# Side-chain changes in a minibinder against PhoU

The target was the phosphate-specific transport system accessory protein PhoU from Nocardiaceae.

Target sequence: MRNAYTAQLGNLNADLCELAIGAEEAMRQASRALLDADLRAAEEVIARGEALAELGTRCEDEAVKVLALQAPVAADLRRVFSAVRISSDLARMVGLSVHIAEAARRRFPEPIVPTDLIEPFEEMARLCLEMCERIVAALQSSELEHVEDLDRMDDRVDELKSVVVDRVVAEDGPDVVNAVDVALLGRYFERYADQIVDVASRIVFFVSGRKN

Starting minibinder sequence: MTEEEIRAAKDRIMRQILERLAEAERGDITPEEFKARLEEILANSHNAAIVALAEEVLEAIARVKFLVHDGAPEDVIRAAMRRLREAIERARQ

Backbone model:
Amino acid sequence: MRNAYTAQLGNLNADLCELAIGAEEAMRQASRALLDADLRAAEEVIARGEALAELGTRCEDEAVKVLALQAPVAADLRRVFSAVRISSDLARMVGLSVHIAEAARRRFPEPIVPTDLIEPFEEMARLCLEMCERIVAALQSSELEHVEDLDRMDDRVDELKSVVVDRVVAEDGPDVVNAVDVALLGRYFERYADQIVDVASRIVFFVSGRKN
Amino acid sequence: MTEEEIRAAKDRIMRQILERLAEAERGDITPEEFKARLEEILANSHNAAIVALAEEVLEAIARVKFLVHDGAPEDVIRAAMRRLREAIERARQ
């Protein structure tokens, strides 16, 4: 009984880490598709997105089974409950990366991001990838120092999204052929970073018991 | 632009799109002509109003433009046009 339970918790944690690593790689490839007009990267993200969504569903199903059949208590309960929420957040992150890749593919071979806006999008992508690395490290180690500074990084992504908007709407700013697409892309990066902060708060909860 | 000016410009964009959707639904214009009219509306609008549109509306606009550009079957394009109408109606409530 407890050997099967320990194995289920281990498998759940391994699948959750695999999903987080997949979400990071999807964002890396989506960012290449966007910034380098890389059609192959875009198609890889879109193709992998369904497999990652299935992994997310599997994570949720396994967590529910553990809750229903094993009656976890204390720290194990917090971990399993958090795993349900983290897997949902990670699946949303994968979906945002797929949306970025789809936008890049729709414009191929034309770049979707105007030259004047490349730098803020590059920095938003860099920040989101660093934030992903930190939640992966925190999930693997349960060490909370990895998720320090994520609120500051999220604030920086919000600032960069505002820079993009300000440049697009400025009377003397660059011509933006596809303001709709640029507005959507900015929102996708902003939401991605927000989801990472949510994942971090759930990691803090399962490690420490604190909800902040 | 002031918040009031942006709100009025957003309403005008959505109203203009609804008018073109009605024309396309009646068969007065083709989906390809609808895409051209949609692009005219956006080109004649301030970017501040465009970026202020609800995300659902922005996504629906992008979906219609993509499907027409990609040469999707007409029934698929018209389904996307119905979703655009629905998104606008939700945003205007």

All structures and outcomes described here were predicted by computation, and none was measured by experiment.

## Ala62Tyr

In the Ala62Tyr variant, the predicted interaction with the target was greatly weakened relative to the starting design, our first baseline. Ala62, in the binder's fourth helix, had only grazed the target's Val180, Asp181 and Leu184. With tyrosine there, the complex could not be modelled reliably. A methyl group lying this close to the target probably occupied a space too small for an aromatic ring. The baseline kept alanine.

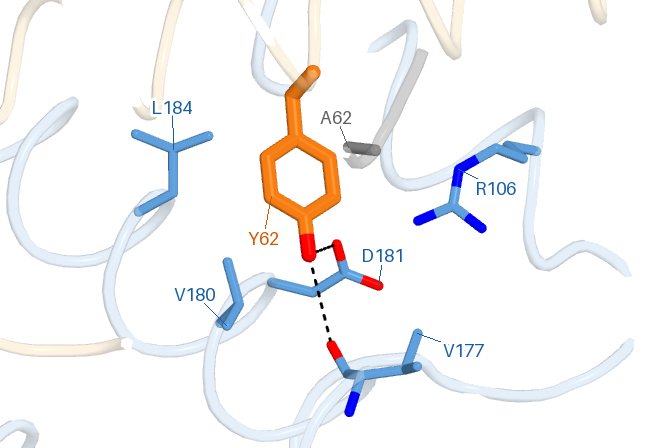
Ala62Tyr near the target's Arg106, Val180, Asp181 and Leu184, with the old side chain in gray, the new one in orange and target residues in blue. Here and below, any dashes link polar atoms that lie close in one sampled model; some don't hold up in repeat predictions, and the text doesn't count them.

## Phe66Gln

The Phe66Gln form of the binder was predicted to grip the target far more tightly. Phe66, in helix 4, had rested against the target's Arg106. Glutamine kept that contact, added a hydrogen bond to the arginine and also reached the target's Glu102. A neutral amide can both donate and accept hydrogen bonds, which plausibly suited this patch of mixed charge.

The binder also shifted on the target. Its Glu55 gained a salt bridge to the target's Arg187, its Val51 traded Ala183 for Val169, and its Lys65 came near the like-charged Arg106. Binder Leu53 lost a backbone hydrogen bond to Arg187, and binder Glu59 left Leu184. Some of the gain may therefore have come from the new pose. This candidate became the baseline.

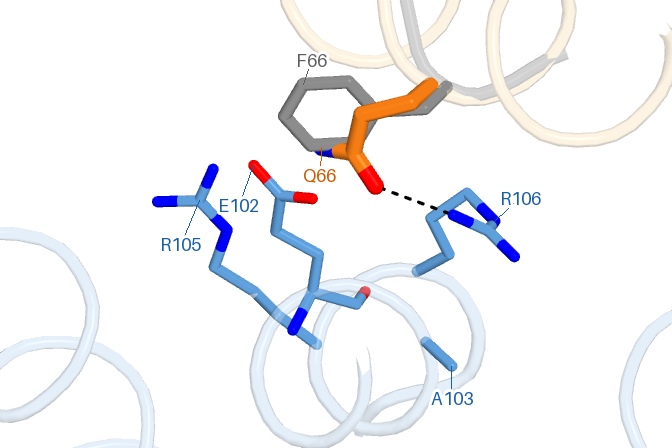
Phe66Gln beside the target's Glu102, Arg105 and Arg106, with the old binder laid onto the new pose.

## Gln66Tyr

With Gln66Tyr applied, predicted binding to the target was sharply reduced. Glutamine had touched the target's Glu102 and hydrogen-bonded to Arg106, whereas the tyrosine candidate yielded no trustworthy arrangement of the two proteins. Like phenylalanine before it, tyrosine fared much worse than glutamine, suggesting that a rigid ring fitted this site poorly even when it carried a hydroxyl. Gln66 stayed.

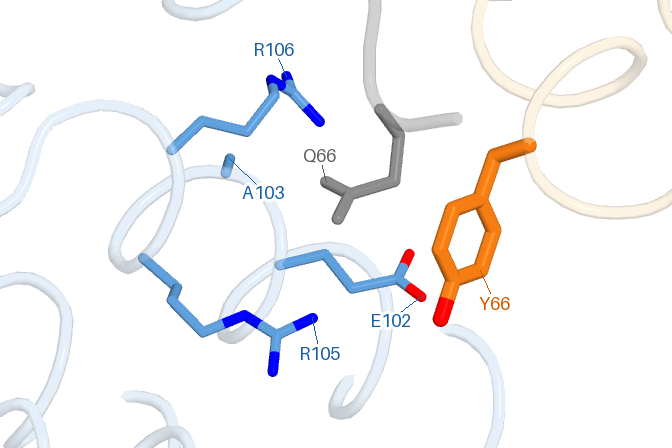
Gln66Tyr laid onto the baseline pose, beside the target's Glu102, Arg105 and Arg106.

## Glu55Ser

The Glu55Ser variant, set against the baseline, was a much weaker binder in the prediction. Glu55, at the start of helix 4, had lain along the target's Arg187 and formed salt bridges with Arg187 and Arg191. Serine still hydrogen-bonded to these arginines, and the backbone of binder Leu53 regained its bond to Arg187. Neutral hydrogen bonds apparently could not replace a carboxylate facing so much positive charge, and the change was dropped.

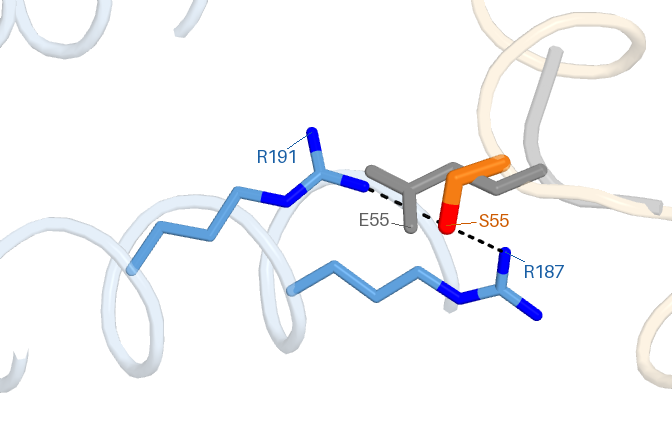
Glu55Ser with the target's Arg187 and Arg191.

## Ala54Trp

For predicted binding to the target, Ala54Trp was very harmful. Ala54 sat in the binder's loop between helices 3 and 4 and made no lasting contact with the target. The tryptophan candidate could not be placed on the target with confidence. No lost contact explained this, although so large a side chain may have disturbed the turn that positions the neighbouring helices. The baseline was unchanged.

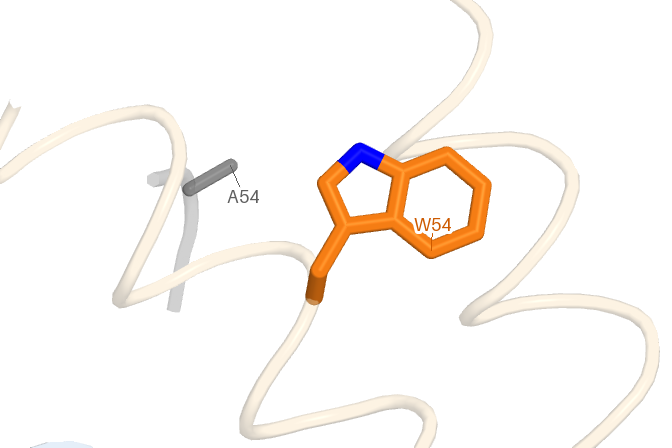
Ala54Trp laid onto the baseline pose, with no target residue close enough to be drawn.

## Val51Leu

What Val51Leu did, basically, was reduce predicted binding. Val51, in helix 3, had nestled against the target's Val168 and Val169, while its backbone hydrogen-bonded to Arg187. Leucine kept Val168 and reached Val165 and Ala183, but lost Val169 and the backbone bond. Both side chains are hydrophobic, so shape was the likely issue: the longer one may have kept the binder's backbone from settling as before. Valine was retained.

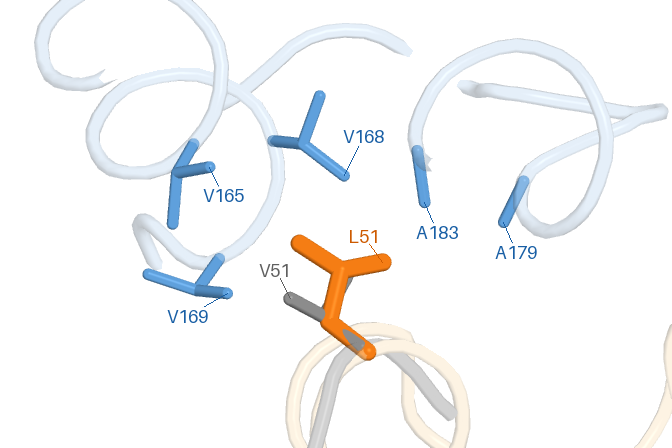
Val51Leu among the target's Val165, Val168, Val169 and Ala183.

## Ile61Met

In the Ile61Met variant, the modelled interaction with the target was severely weakened. Ile61, in helix 4, had leaned on the target's Val180, and with methionine no dependable complex emerged. Isoleucine is branched close to the backbone and fairly rigid, while methionine is long and flexible. That particular shape may have mattered for meeting Val180 or for supporting the binder's own helices. The change was not kept.

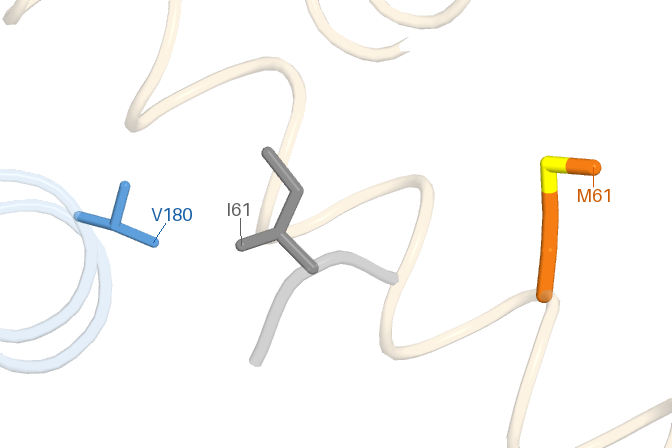
Ile61Met laid onto the baseline pose, next to the target's Val180.

## Leu42Gln

The Leu42Gln form of the binder was expected to grip the target about as tightly as the baseline. Leu42, in helix 2, had touched the target's Val180. Glutamine kept this contact, added one with Asn178 and hydrogen-bonded to the target's backbone at Val177 and Val180. The new bonds perhaps only repaid the cost of stripping water from an amide and giving up a hydrophobic side chain. With no clear gain, leucine stayed.

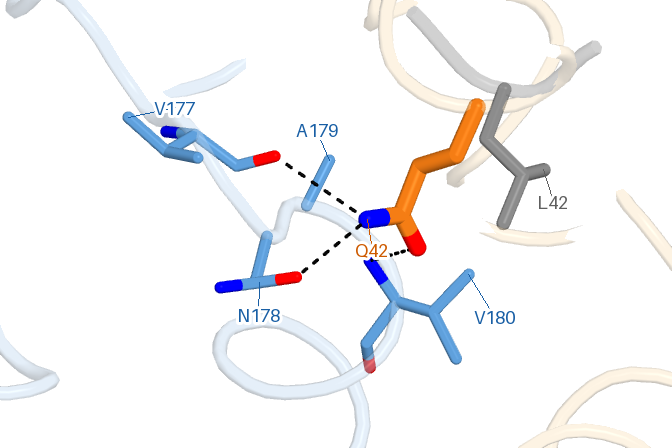
Leu42Gln beside the target's Val177, Asn178 and Val180.

## Glu55Gln

With Glu55Gln applied, binding to the target was presumably much reduced, going by the prediction. Where glutamate had formed salt bridges with the target's Arg187 and Arg191, glutamine only brushed these residues, Leu184 and Tyr188. Elsewhere, binder Val51 picked up the target's Ala183, while binder Lys65 moved away from Arg106 and lost a salt bridge to Asp181.

Glutamine is nearly the same size as glutamate but has no charge. Taken with the serine result, this pointed to negative charge as the essential feature of position 55. Glu55 remained.

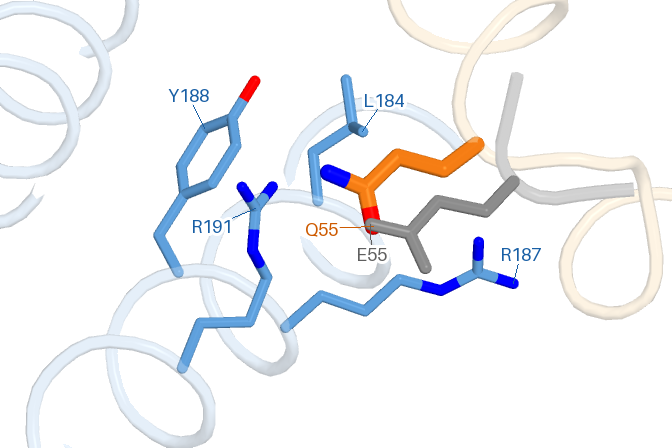
Glu55Gln with the target's Leu184, Arg187, Tyr188 and Arg191.

## Ile61Leu

The Ile61Leu variant, compared with the baseline, was a weaker predicted binder of the target. Leucine met the target's Val180 just as isoleucine had, so the contacts did not account for the loss. Leucine cost less than methionine, but neither has isoleucine's branch next to the backbone, which supported the idea that exact shape mattered here. Isoleucine was kept.

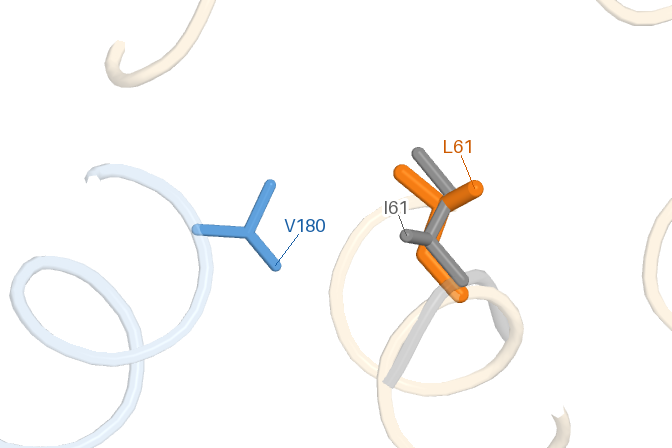
Ile61Leu next to the target's Val180.

## Ala54Pro

For computed binding to the target, Ala54Pro was beneficial. Neither alanine nor proline made a persistent contact with the target from this binder loop, so any explanation had to be indirect. Proline restricts the backbone and may have steadied the turn just ahead of Glu55. An effect on loop shape would also fit the poor result with bulky tryptophan. This candidate, carrying Gln66 and Pro54, became the baseline.

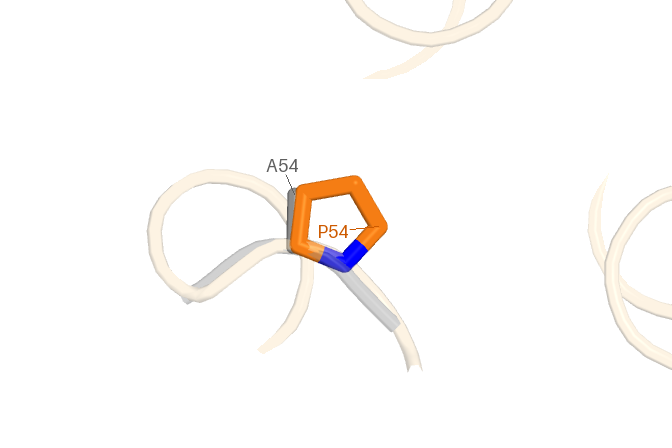
Ala54Pro, with no target residue close enough to be drawn.

## Gln66Lys

What Gln66Lys did was cut predicted binding substantially. Lysine formed a salt bridge with the target's Glu102, but gave up the contact and hydrogen bond that glutamine had made with Arg106. Lysine's amine cannot accept a hydrogen bond from arginine, and its charge was probably unwelcome near the target's Arg105 and Arg106. A new salt bridge should always be weighed against the other charges around it. The baseline kept Gln66.

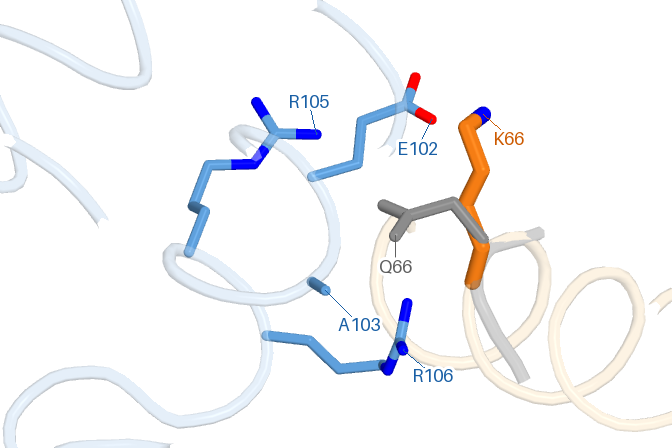
Gln66Lys beside the target's Glu102, Arg105 and Arg106.

## Asn47Asp

In the Asn47Asp variant, the predicted interaction with the target was far weaker. Asn47, in helix 3, had sat against the target's Val168 and hydrogen-bonded to its backbone. Aspartate still touched Val168 and reached Ala179, and binder Val51 gained Val165, but the hydrogen bond disappeared. Asparagine had likely donated it to a backbone carbonyl, which a carboxylate cannot do. Placing a charge among nonpolar residues may have added to the penalty. Asparagine stayed.

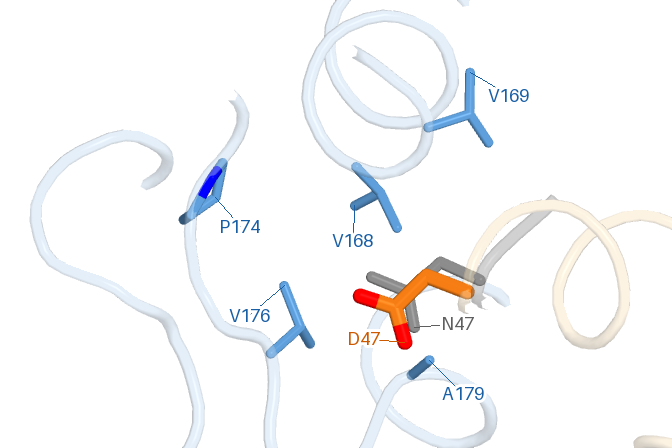
Asn47Asp near the target's Val168, Val169, Val176 and Ala179.

## Ile50Arg

The Ile50Arg form of the binder was predicted to hold the target much less tightly. Ile50, in helix 3, had covered the target's Ala179 and Val180, and the arginine candidate gave no credible bound structure. These small nonpolar residues offer nothing to pair with a positive charge, so a long, charged side chain was probably hard to accommodate. The change was discarded.

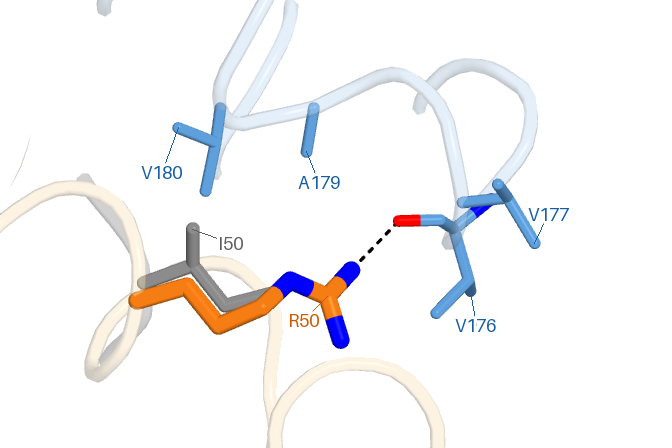
Ile50Arg near the target's Val176, Val177, Ala179 and Val180.

## Lys65Arg

With Lys65Arg applied, modelled binding to the target was reduced. Lys65, in helix 4, had formed a salt bridge with the target's Asp181 while lying against Arg106 despite their like charges. Arginine kept the salt bridge, hydrogen-bonded to the target's Asn178 and no longer approached Arg106. That looked like a good trade, so the contacts left the loss largely unexplained, though lysine's fit against Arg106 may have been useful. Lys65 was retained.

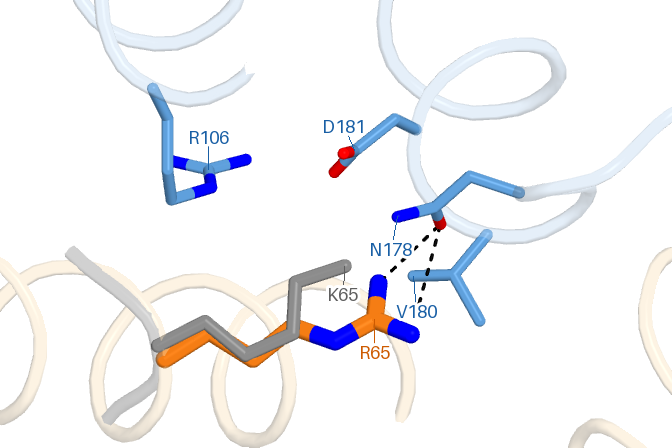
Lys65Arg among the target's Arg106, Asn178 and Asp181.

## Asn47Tyr

The Asn47Tyr variant, set against the baseline, was computed to be a far weaker binder. Tyrosine still touched the target's Val168 and extended to Gly173 and Val176, hydrogen-bonding to their backbone, while binder Val51 gained Ala183. Like aspartate, however, it lost the hydrogen bond to the Val168 backbone. The shared loss suggested that this particular bond was worth more than the added contacts. Asn47 remained in the baseline.

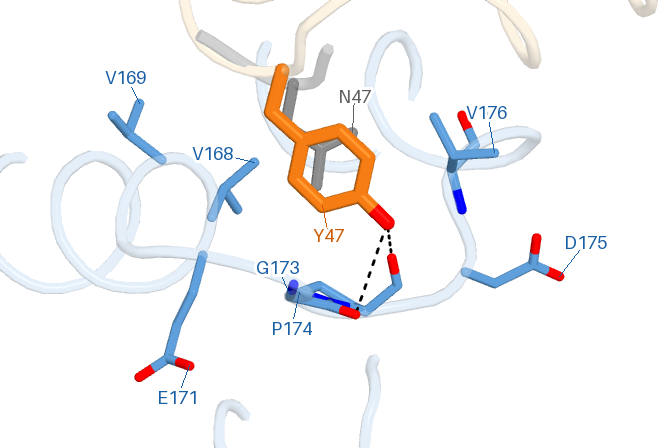
Asn47Tyr near the target's Val168, Gly173, Pro174 and Val176.

## Leu58Lys

For binding to the target, Leu58Lys was predicted to be beneficial. Leu58, in helix 4, had lain across the target's Val180 and Leu184, and lysine did the same, so the contacts did not reveal the source of the gain. Lysine's hydrocarbon stem could plausibly cover these residues while its charged tip stayed in water. The change was carried forward.

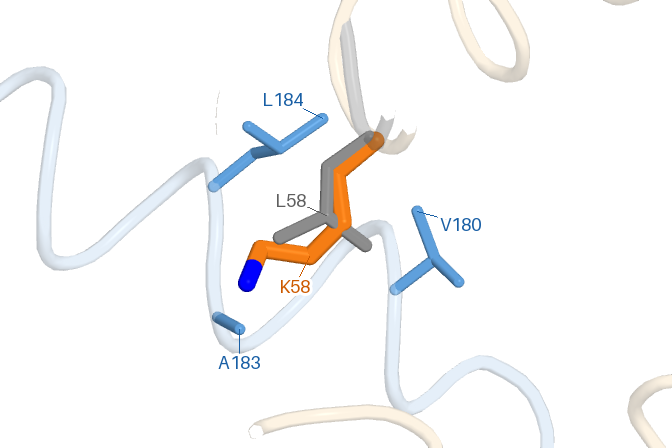
Leu58Lys against the target's Val180, Ala183 and Leu184.

## The resulting design

The best design overall combined Phe66Gln, Ala54Pro and Leu58Lys. It was predicted to bind far better than the starting design, and its interface was modelled with confidence.

Final minibinder sequence: MTEEEIRAAKDRIMRQILERLAEAERGDITPEEFKARLEEILANSHNAAIVALPEEVKEAIARVKQLVHDGAPEDVIRAAMRRLREAIERARQ

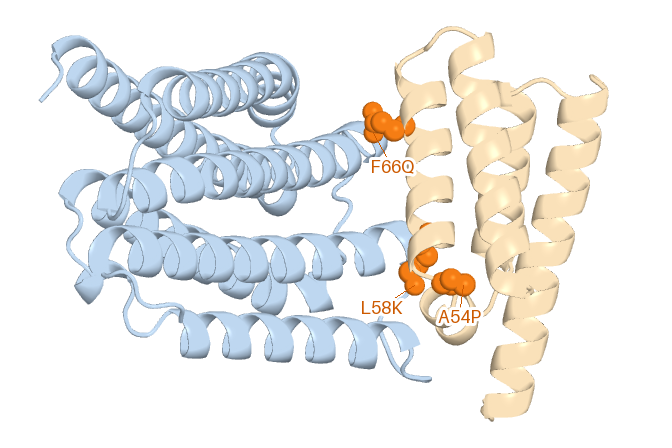
The whole final complex, with the target in pale blue, the binder in pale orange and the side chains that differ from the start as orange spheres.

## What this target wanted from a binder

On the target's nonpolar surface, the predictions favored closely fitted side chains: binder Ala48 and Val51 against Val169, and binder Ile50 against Ala179 and Val180. Isoleucine was also preferred at binder position 61, although it was not among the final design's target contacts. There was more freedom at position 42, where glutamine matched leucine, and at position 58, where lysine did better than leucine over the target's Val180 and Leu184.

At the polar sites, the predictions favored specific partners. These were a small amide at binder position 47 for the target's Val168 backbone, a negative charge at 55 for Arg187 and Arg191, lysine at 65 for Asp181, and a neutral amide at 66 for Glu102 and Arg106. In the final model, binder Glu59 also paired with the target's Arg191, Asp70 paired with Arg105 and His69 touched Arg106, but these positions were never varied. Away from the target, proline was favored in the binder's loop at 54.

The predictions argued against aromatic rings at binder positions 47, 54, 62 and 66, positive charge at 50 and 66, negative charge at 47, and loss of the charge at 55. Even conservative swaps at 51, 61 and 65 were disfavored, and extra contacts seldom made up for losing a well-placed hydrogen bond or salt bridge.